The binder covers the N-terminal region of a FadR family transcriptional regulator from Rhodobacterales, a surface formed by a leucine-rich helix, short strands with exposed backbone, and two tryptophans bordered by charged residues. It is a 64-residue minibinder that meets this surface with its first two helices. None of these binders has been made or assayed; structures and binding effects alike are computed.

Target sequence: MLREALKTLEAKGLVEARAKVGTRVLPQSRWNLFDRQVLAWKLESGPPAAFLASFQTVRQSLEVEAARLAAQNREAEHVRLLHYWQKQRMVMSHQPEPFAIAEFEIHRVVAEASGNPFLRASSAILEFGVAVGVLARLTEDRQAPEAGLSDLQAAGYDALIQAIEQGDPARAALVMAELTR

Starting binder sequence: SELERKERIYFRAVEAYYKLVEKLKDIVPNPEDIANDVFNYLLYLLGKGEDEEVLRIIDRIFAL

Co-folded model of the target and the binder:
């Protein structure tokens, strides 16, 4: 158990086992922040505002480009899945885990529709971390998402899906920029 | 799972290390060495199954 957990942390670049002298924590410059689990742990823990701002800069840039390309490259199945997950998100608005999953799935489908495998891979990592962080906050407060807050984002996701369905890359990018602000 | 739970505690211990370095950097000449000694003490306690003691120590470090 202990050795397995330490090997996980070492493989992710967080620590280094040194023979005869013990385990040393590595500088954060050595961390693999694009490791799905490391990012999820970090966002779950409630990180400093500066970390969140840096994360959001990268996240927004990638999700905006994914939305732009999704509007250019979408197929009918992508549009159907976007409508499905937006409906699930709205129906599940008072259940933290299904709500967070539905939101993650919207972003996953957008990245898939972009046709760019690097956007698909990076969105999967970043948006999983977002979903874990959102769920941790909702569970910590012991409250379901507020209907008013969900309604504000619901209009944004509806506009995003419409822009993608209509093949409007500039509008899809603009709406995604607002959703990931 | 029990492995995932241990991994989360270990990650929290890594974060506690950085908190200690931040608090010690203007007080002692070797903040990383001291913080790493504390980190290895936390690993020792985790190996003995003293998970709640580790979490309590981590909480106190973040309260500094």
């Amino acid at each position: 158990m202990l050795r397995e957990a330490l090997k996980t942390l070492e493989a992710k670049g967080l620590v280094e086992a040194r023979a005869k002298v013990g385990t040393r924590v590595l500088p954060q410059s050595r961390w693999n922040l694009f490791d799905r689990q490391v990012l999820a742990w970090k966002l779950e823990s409630g990180p400093p505002a500066a970390f969140l701002a840096s994360f959001q800069t990268v996240r927004q840039s990638l999700e905006v480009e994914a939305a732009r390309l999704a509007a250019q490259n979408r197929e009918a199945e992508h549009v159907r899945l976007l409508h499905y997950w937006q409906k699930q998100r709205m129906v599940m608005s008072h259940q933290p885990e299904p709500f967070a999953i539905a939101e993650f799935e919207i972003h996953r489908v957008v990245a898939e529709a972009s046709g760019n495998p690097f956007l698909r891979a990076s969105s999967a990592i970043l948006e999983f971390g977002v979903a874990v962080g959102v769920l941790a906050r909702l569970t910590e407060d012991r409250q379901a998402p507020e209907a008013g807050l969900s309604d504000l984002q619901a209009a944004g996701y509806d506009a995003l899906i419409q822009a993608i369905e209509q093949g409007d890359p500039a509008r899809a990018a603009l709406v995604m920029a607002e959703l990931t602000r | 799972s029990e492995l995932e739970r241990k991994e989360r505690i270990y990650f929290r211990a890594v974060e506690a290390y950085y908190k200690l370095v931040e608090k010690l950097k203007d007080i002692v000449p070797n903040p990383e060495d001291i913080a790493n000694d504390v980190f290895n003490y936390l690993l020792y306690l985790l190996g003995k199954g003293e998970d709640e003691e580790v979490l309590r120590i981590i909480d106190r470090i973040f309260a500094l």

Each variant is built from and compared with the reference, the best design so far. Mutations are always in the binder.

Placing aspartate in place of Glu7 should weaken binding. In the first helix, Glu7 lies against target Ala5, Thr8 and Trp41 and hydrogen-bonds to Thr8. The variant has no reliable bound structure, but the shorter aspartate may fall short of these partners.

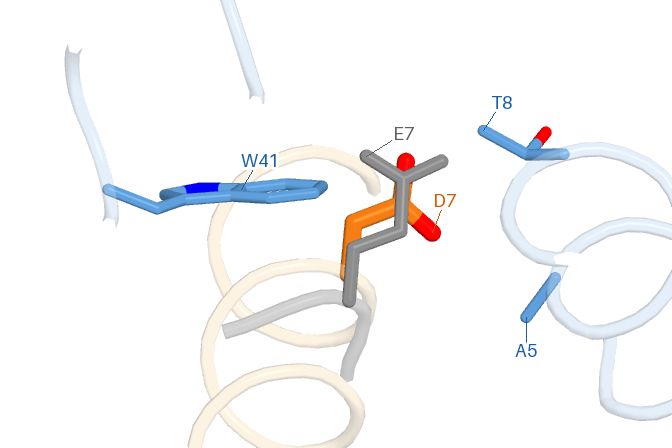
Aspartate (orange) in place of Glu7 (gray), with target Ala5, Thr8 and Trp41 in blue. The close-ups each come from a single predicted structure, whose polar contacts are dashed; the description keeps to bonds found in a majority of the models.

Arginine in place of Glu7 and tyrosine in place of Glu15 yield a binder predicted to be looser. Glu15 forms a salt bridge with target Lys42 and a hydrogen bond with Ser45, so two engaged carboxylates disappear together. The variant cannot be placed confidently, and their effects cannot be separated.

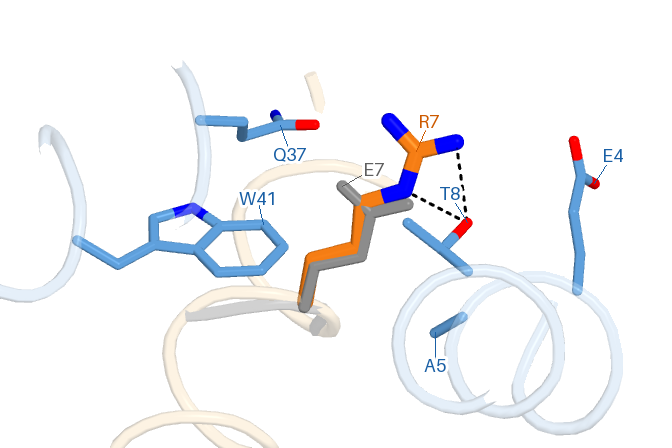
Arginine in place of Glu7, with target Thr8, Gln37 and Trp41.

Consider glutamate in place of Arg8 with methionine in place of Leu46. The pair is predicted to help binding and enters the reference. From the second helix, Met46 reaches target Leu2, whereas leucine has no consistent partner. Position 8 exchanges a salt bridge with target Glu44 for a like-charge approach, so the new packing is the likelier cause, although neither mutation is isolated.

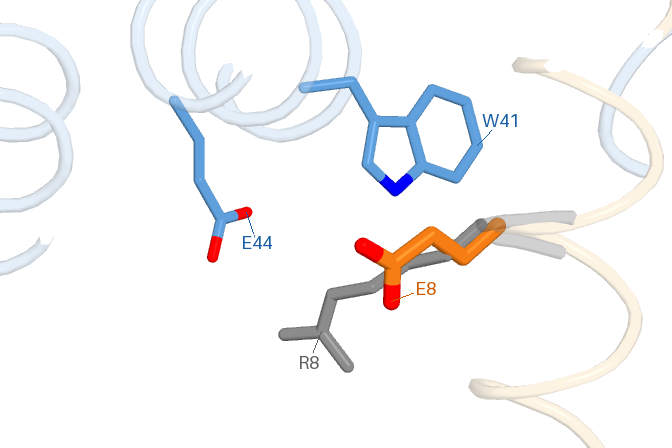
Glutamate in place of Arg8, with target Trp41 and Glu44.

The variant with aspartate in place of Glu2 is expected to bind worse. Glu2 rests on target Met1, which aspartate only grazes, presumably because it is one methylene shorter.

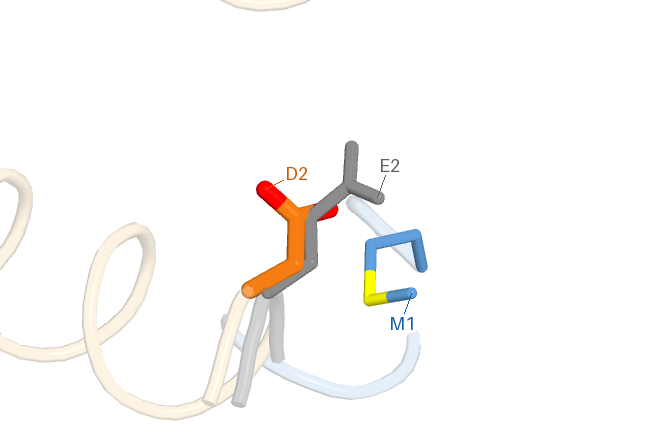
Aspartate in place of Glu2, with target Met1.

Next is lysine in place of Glu15 with leucine in place of Gly47, predicted to be far looser than the reference. No dependable complex emerges. Lysine may repel target Lys42, the former salt-bridge partner, and leucine adds bulk where glycine skims target Leu2.

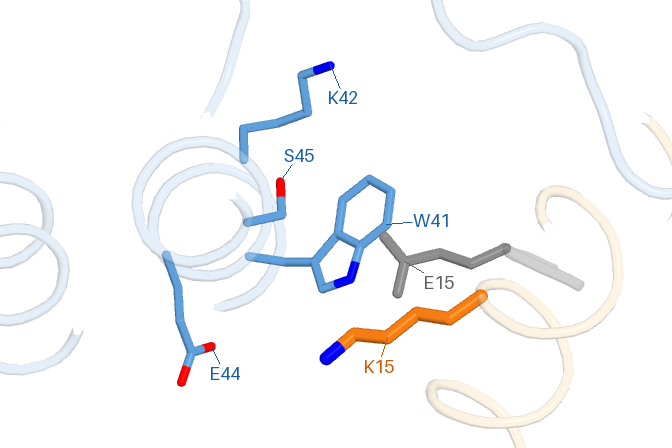
Lysine in place of Glu15, with target Lys42, Glu44 and Ser45.

With phenylalanine in place of Leu3 and lysine in place of Glu7, binding is expected to decrease sharply. Phenylalanine retains leucine's contacts with target Met1, Glu4 and Ala5. Lysine preserves glutamate's packing but hydrogen-bonds to target Gln37 instead of Thr8. That exchange, or the charge reversal, could be costly, although phenylalanine may contribute.

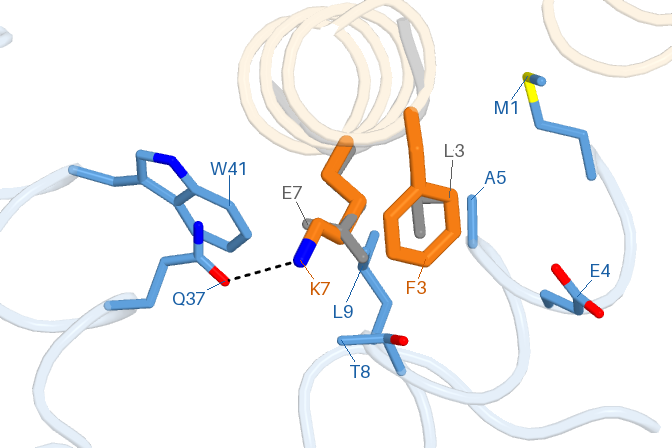
Phenylalanine in place of Leu3 and lysine in place of Glu7, with target Met1, Thr8 and Gln37.

Introducing tyrosine in place of Phe11 and serine in place of Asn40 should make binding much weaker. Phe11 sits among target Leu14, Trp31, Trp41 and Lys42, while Asn40 hydrogen-bonds to the backbone of target Thr23. The variant's placement is uncertain; a buried hydroxyl and a serine too short to bond are both plausible penalties.

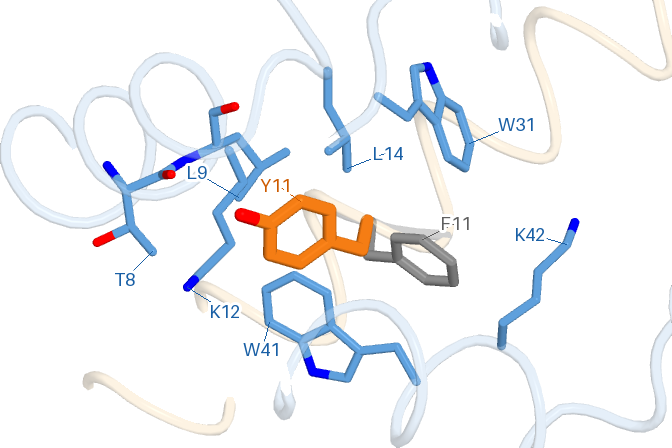
Tyrosine in place of Phe11, overlaid on the earlier design's pose, with target Leu14, Trp31 and Trp41.

Phenylalanine in place of Tyr17 and aspartate in place of Val28 yield a binder predicted to be tighter, which becomes the reference. Either ring contacts target Val25, and loop position 28 has no lasting target contact before or after. Binder Glu15 regains its hydrogen bond to target Ser45, but the mutated residues' contacts do not explain the gain.

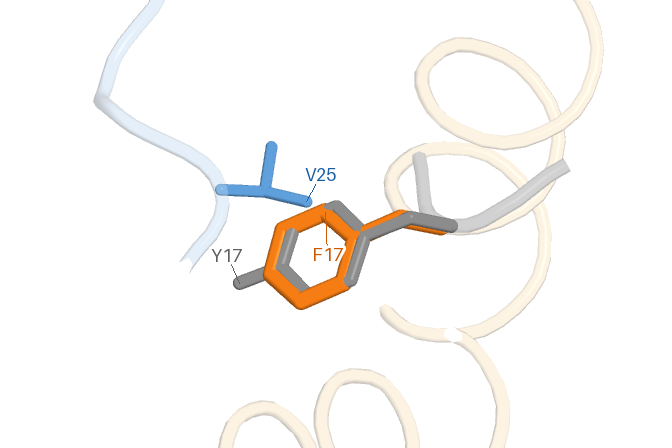
Phenylalanine in place of Tyr17, with target Val25.

Consider glutamine in place of Glu15 with leucine in place of Met46. The pair is predicted to hurt binding greatly. Glutamine keeps the hydrogen bond to target Ser45 but loses the Lys42 salt bridge, and target Leu2 loses contact with binder positions 6 and 46. Either loss could matter.

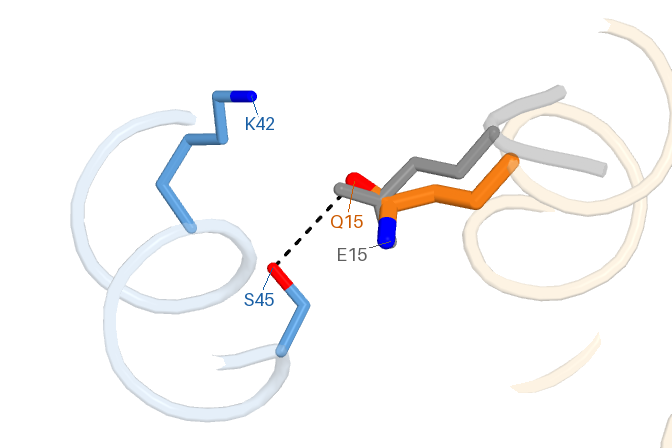
Glutamine in place of Glu15, with target Lys42 and Ser45.

The variant with phenylalanine in place of Tyr10 and leucine in place of Met46 is expected to bind far worse. Phenylalanine keeps target Leu2, Leu6 and Leu9 but gives up Ala5, while Leu46 scarcely reaches Leu2. A second large decline involving Leu46 points toward methionine's importance without proving it.

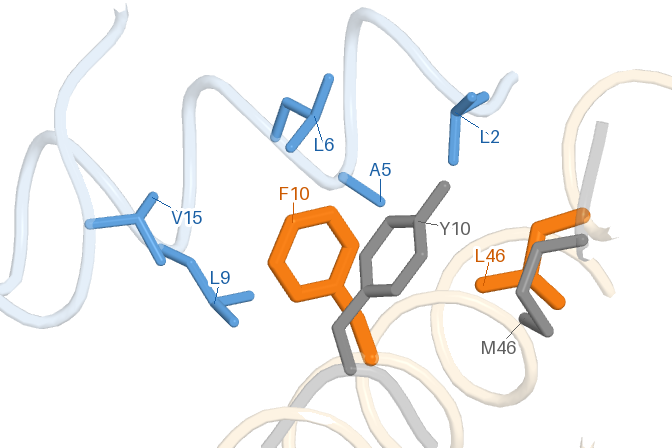
Phenylalanine in place of Tyr10 and leucine in place of Met46, with target Leu2, Ala5, Leu6 and Leu9.

Introducing tyrosine in place of Glu7 should make binding much weaker. No trustworthy bound arrangement is found. The ring may be too bulky to fit beside target Ala5 and Trp41 while reproducing glutamate's hydrogen bond to Thr8.

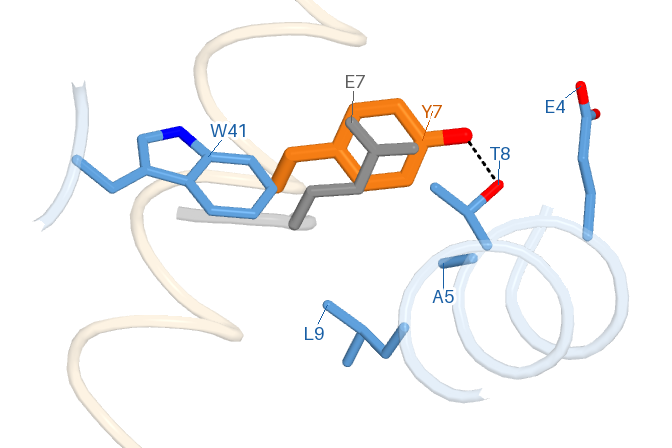
Tyrosine in place of Glu7, with target Ala5, Thr8 and Trp41.

Threonine in place of Glu15 yields a binder predicted to be looser. Both the salt bridge to target Lys42 and the hydrogen bond to Ser45 vanish, suggesting that this position needs glutamate's reach, its charge, or both.

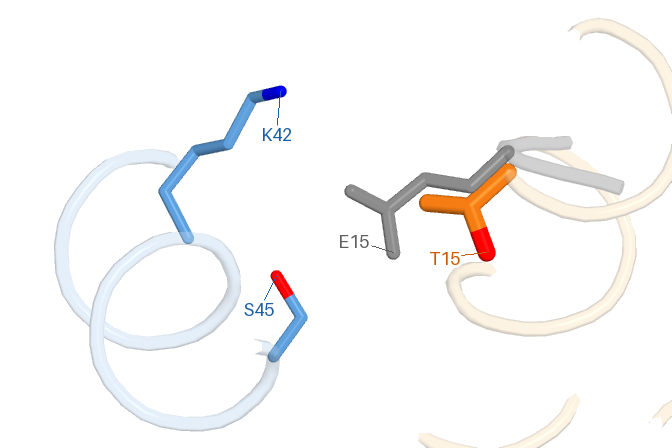
Threonine in place of Glu15, with target Lys42 and Ser45.

Consider isoleucine in place of Tyr10. It is predicted to help binding and enters the reference. Both residues contact target Leu2, Ala5, Leu6 and Leu9, but binder Glu7 now also reaches Leu9, while binder Lys6 leaves Leu2. A compact aliphatic side chain may fit more closely among these leucines.

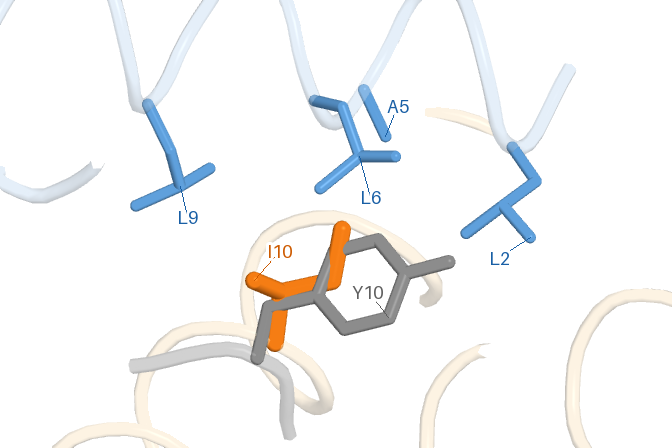
Isoleucine in place of Tyr10, with target Leu2, Ala5, Leu6 and Leu9.

The variant with tyrosine in place of Ile10 and glutamine in place of Glu15 is expected to bind far worse. Tyrosine reverses the preceding mutation, and binder Glu7 loses target Leu9. Glutamine keeps the bond to target Ser45, Glu15's only steady contact in this reference, although losing the charge may add to the cost.

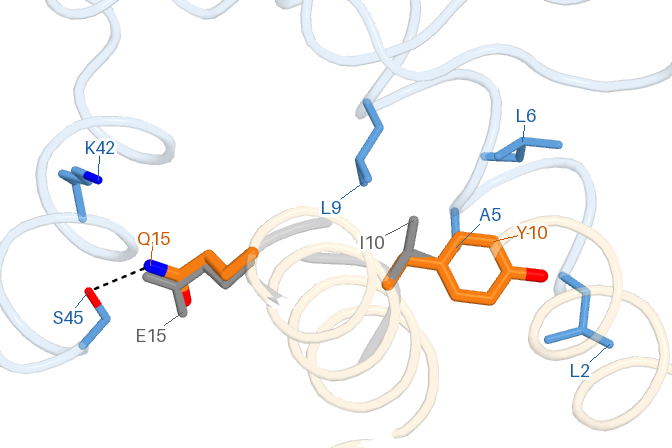
Tyrosine in place of Ile10 and glutamine in place of Glu15, with target Leu9, Lys42 and Ser45.

Next is arginine in place of Glu8 with glutamate in place of Gly47, predicted to be indistinguishable from the reference, which is retained. Arginine restores the salt bridge to target Glu44, and position 47 still only brushes target Leu2. Unless the mutations offset each other, that bridge appears to add little.

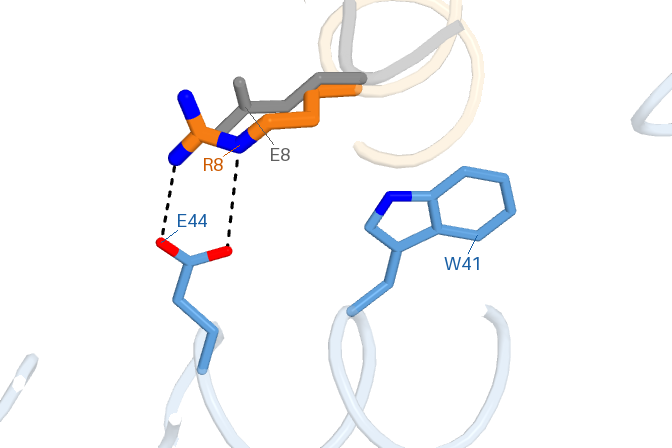
Arginine in place of Glu8, with target Trp41 and Glu44.

With threonine in place of Asp33, binding is expected to stay level, and the reference is unchanged. The salt bridge to target Arg24 is lost without replacement. Such ion pairs can contribute little when water solvates the separated charges well.

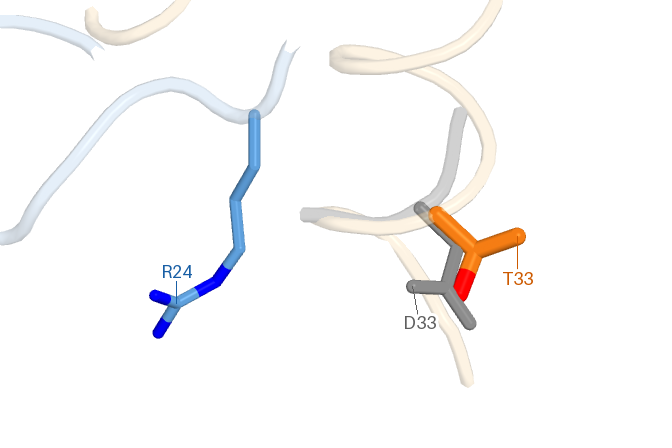
Threonine in place of Asp33, with target Arg24.

Introducing valine in place of Glu2 and leucine in place of Phe11 should make binding much weaker. Valine maintains contact with target Met1. Leucine keeps target Leu14 and Trp41 but loses Trp31 and Lys42, and binder Glu7 separates from target Leu9 and Trp41. An underfilled pocket is plausible, although valine's share is unknown.

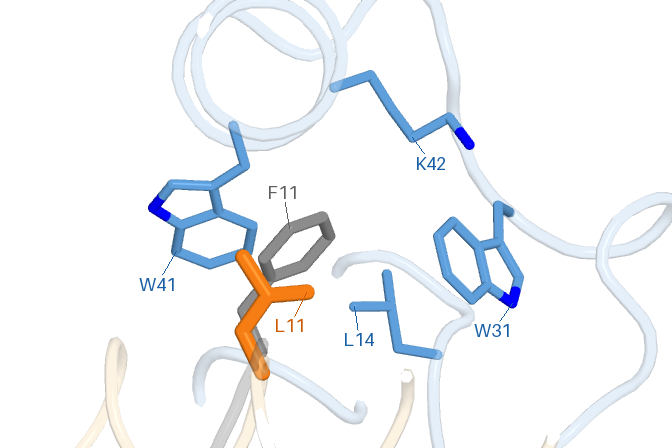
Leucine in place of Phe11, with target Leu14, Trp31, Trp41 and Lys42.

Valine in place of Leu3 and glutamate in place of Gly47 yield a binder predicted to be equivalent to the reference, and neither is kept. Valine holds target Glu4 and Ala5 and adds Met1, while position 47 remains marginal to target Leu2. Both sites appear to tolerate these changes.

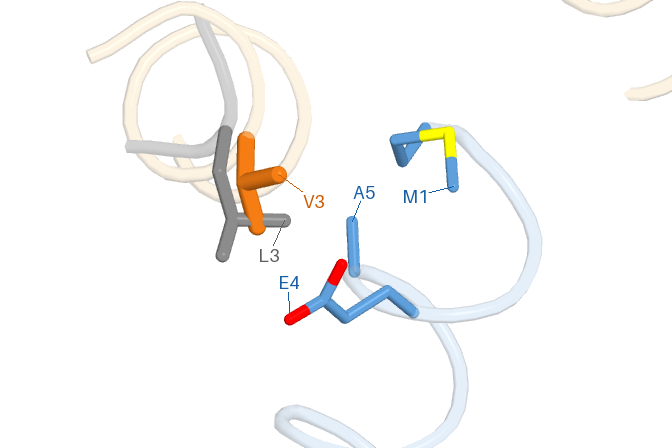
Valine in place of Leu3, with target Met1, Glu4 and Ala5.

The best design overall carries Glu8, Ile10, Phe17, Asp28 and Met46. Its interface is confidently modelled, and it is predicted to bind far better than the starting binder.

Final binder sequence: SELERKEEIIFRAVEAFYKLVEKLKDIDPNPEDIANDVFNYLLYLMGKGEDEEVLRIIDRIFAL

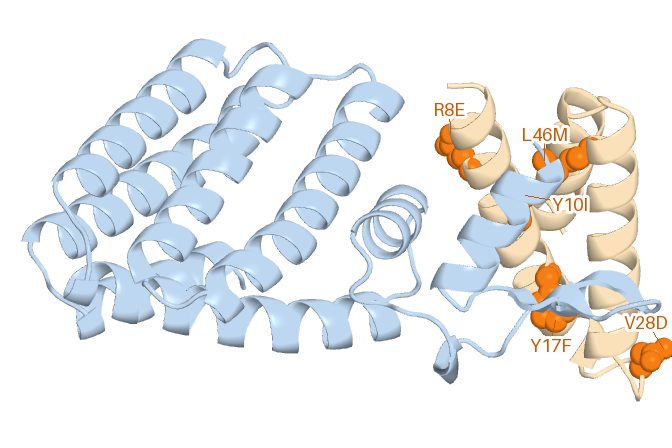
The final complex, with the target pale blue, the binder pale orange and side chains that differ from the start as orange spheres.

Against this target, the predictions favor a closely fitted hydrophobic face flanked by long acidic side chains. On the binder, that means isoleucine at position 10 against the target's leucines, phenylalanine at 11 beside its tryptophans, and methionine at 46 reaching target Leu2, the last two inferred from paired mutations. Glutamate is preferred at 7, bonding to target Thr8, and at 15, near target Lys42 and Ser45; it also outperforms aspartate at 2. Binder Tyr18, Asn36 and Asn40 hydrogen-bond to target backbone, and Val14, Phe39 and Leu43 add nonpolar packing, although none is varied alone. The salt bridges from binder positions 8 and 33 appear dispensable. The predictions argue against short, aromatic or positive replacements for Glu7 and Glu15 and, more tentatively, against neutralizing Glu15 or altering the ring of Phe11.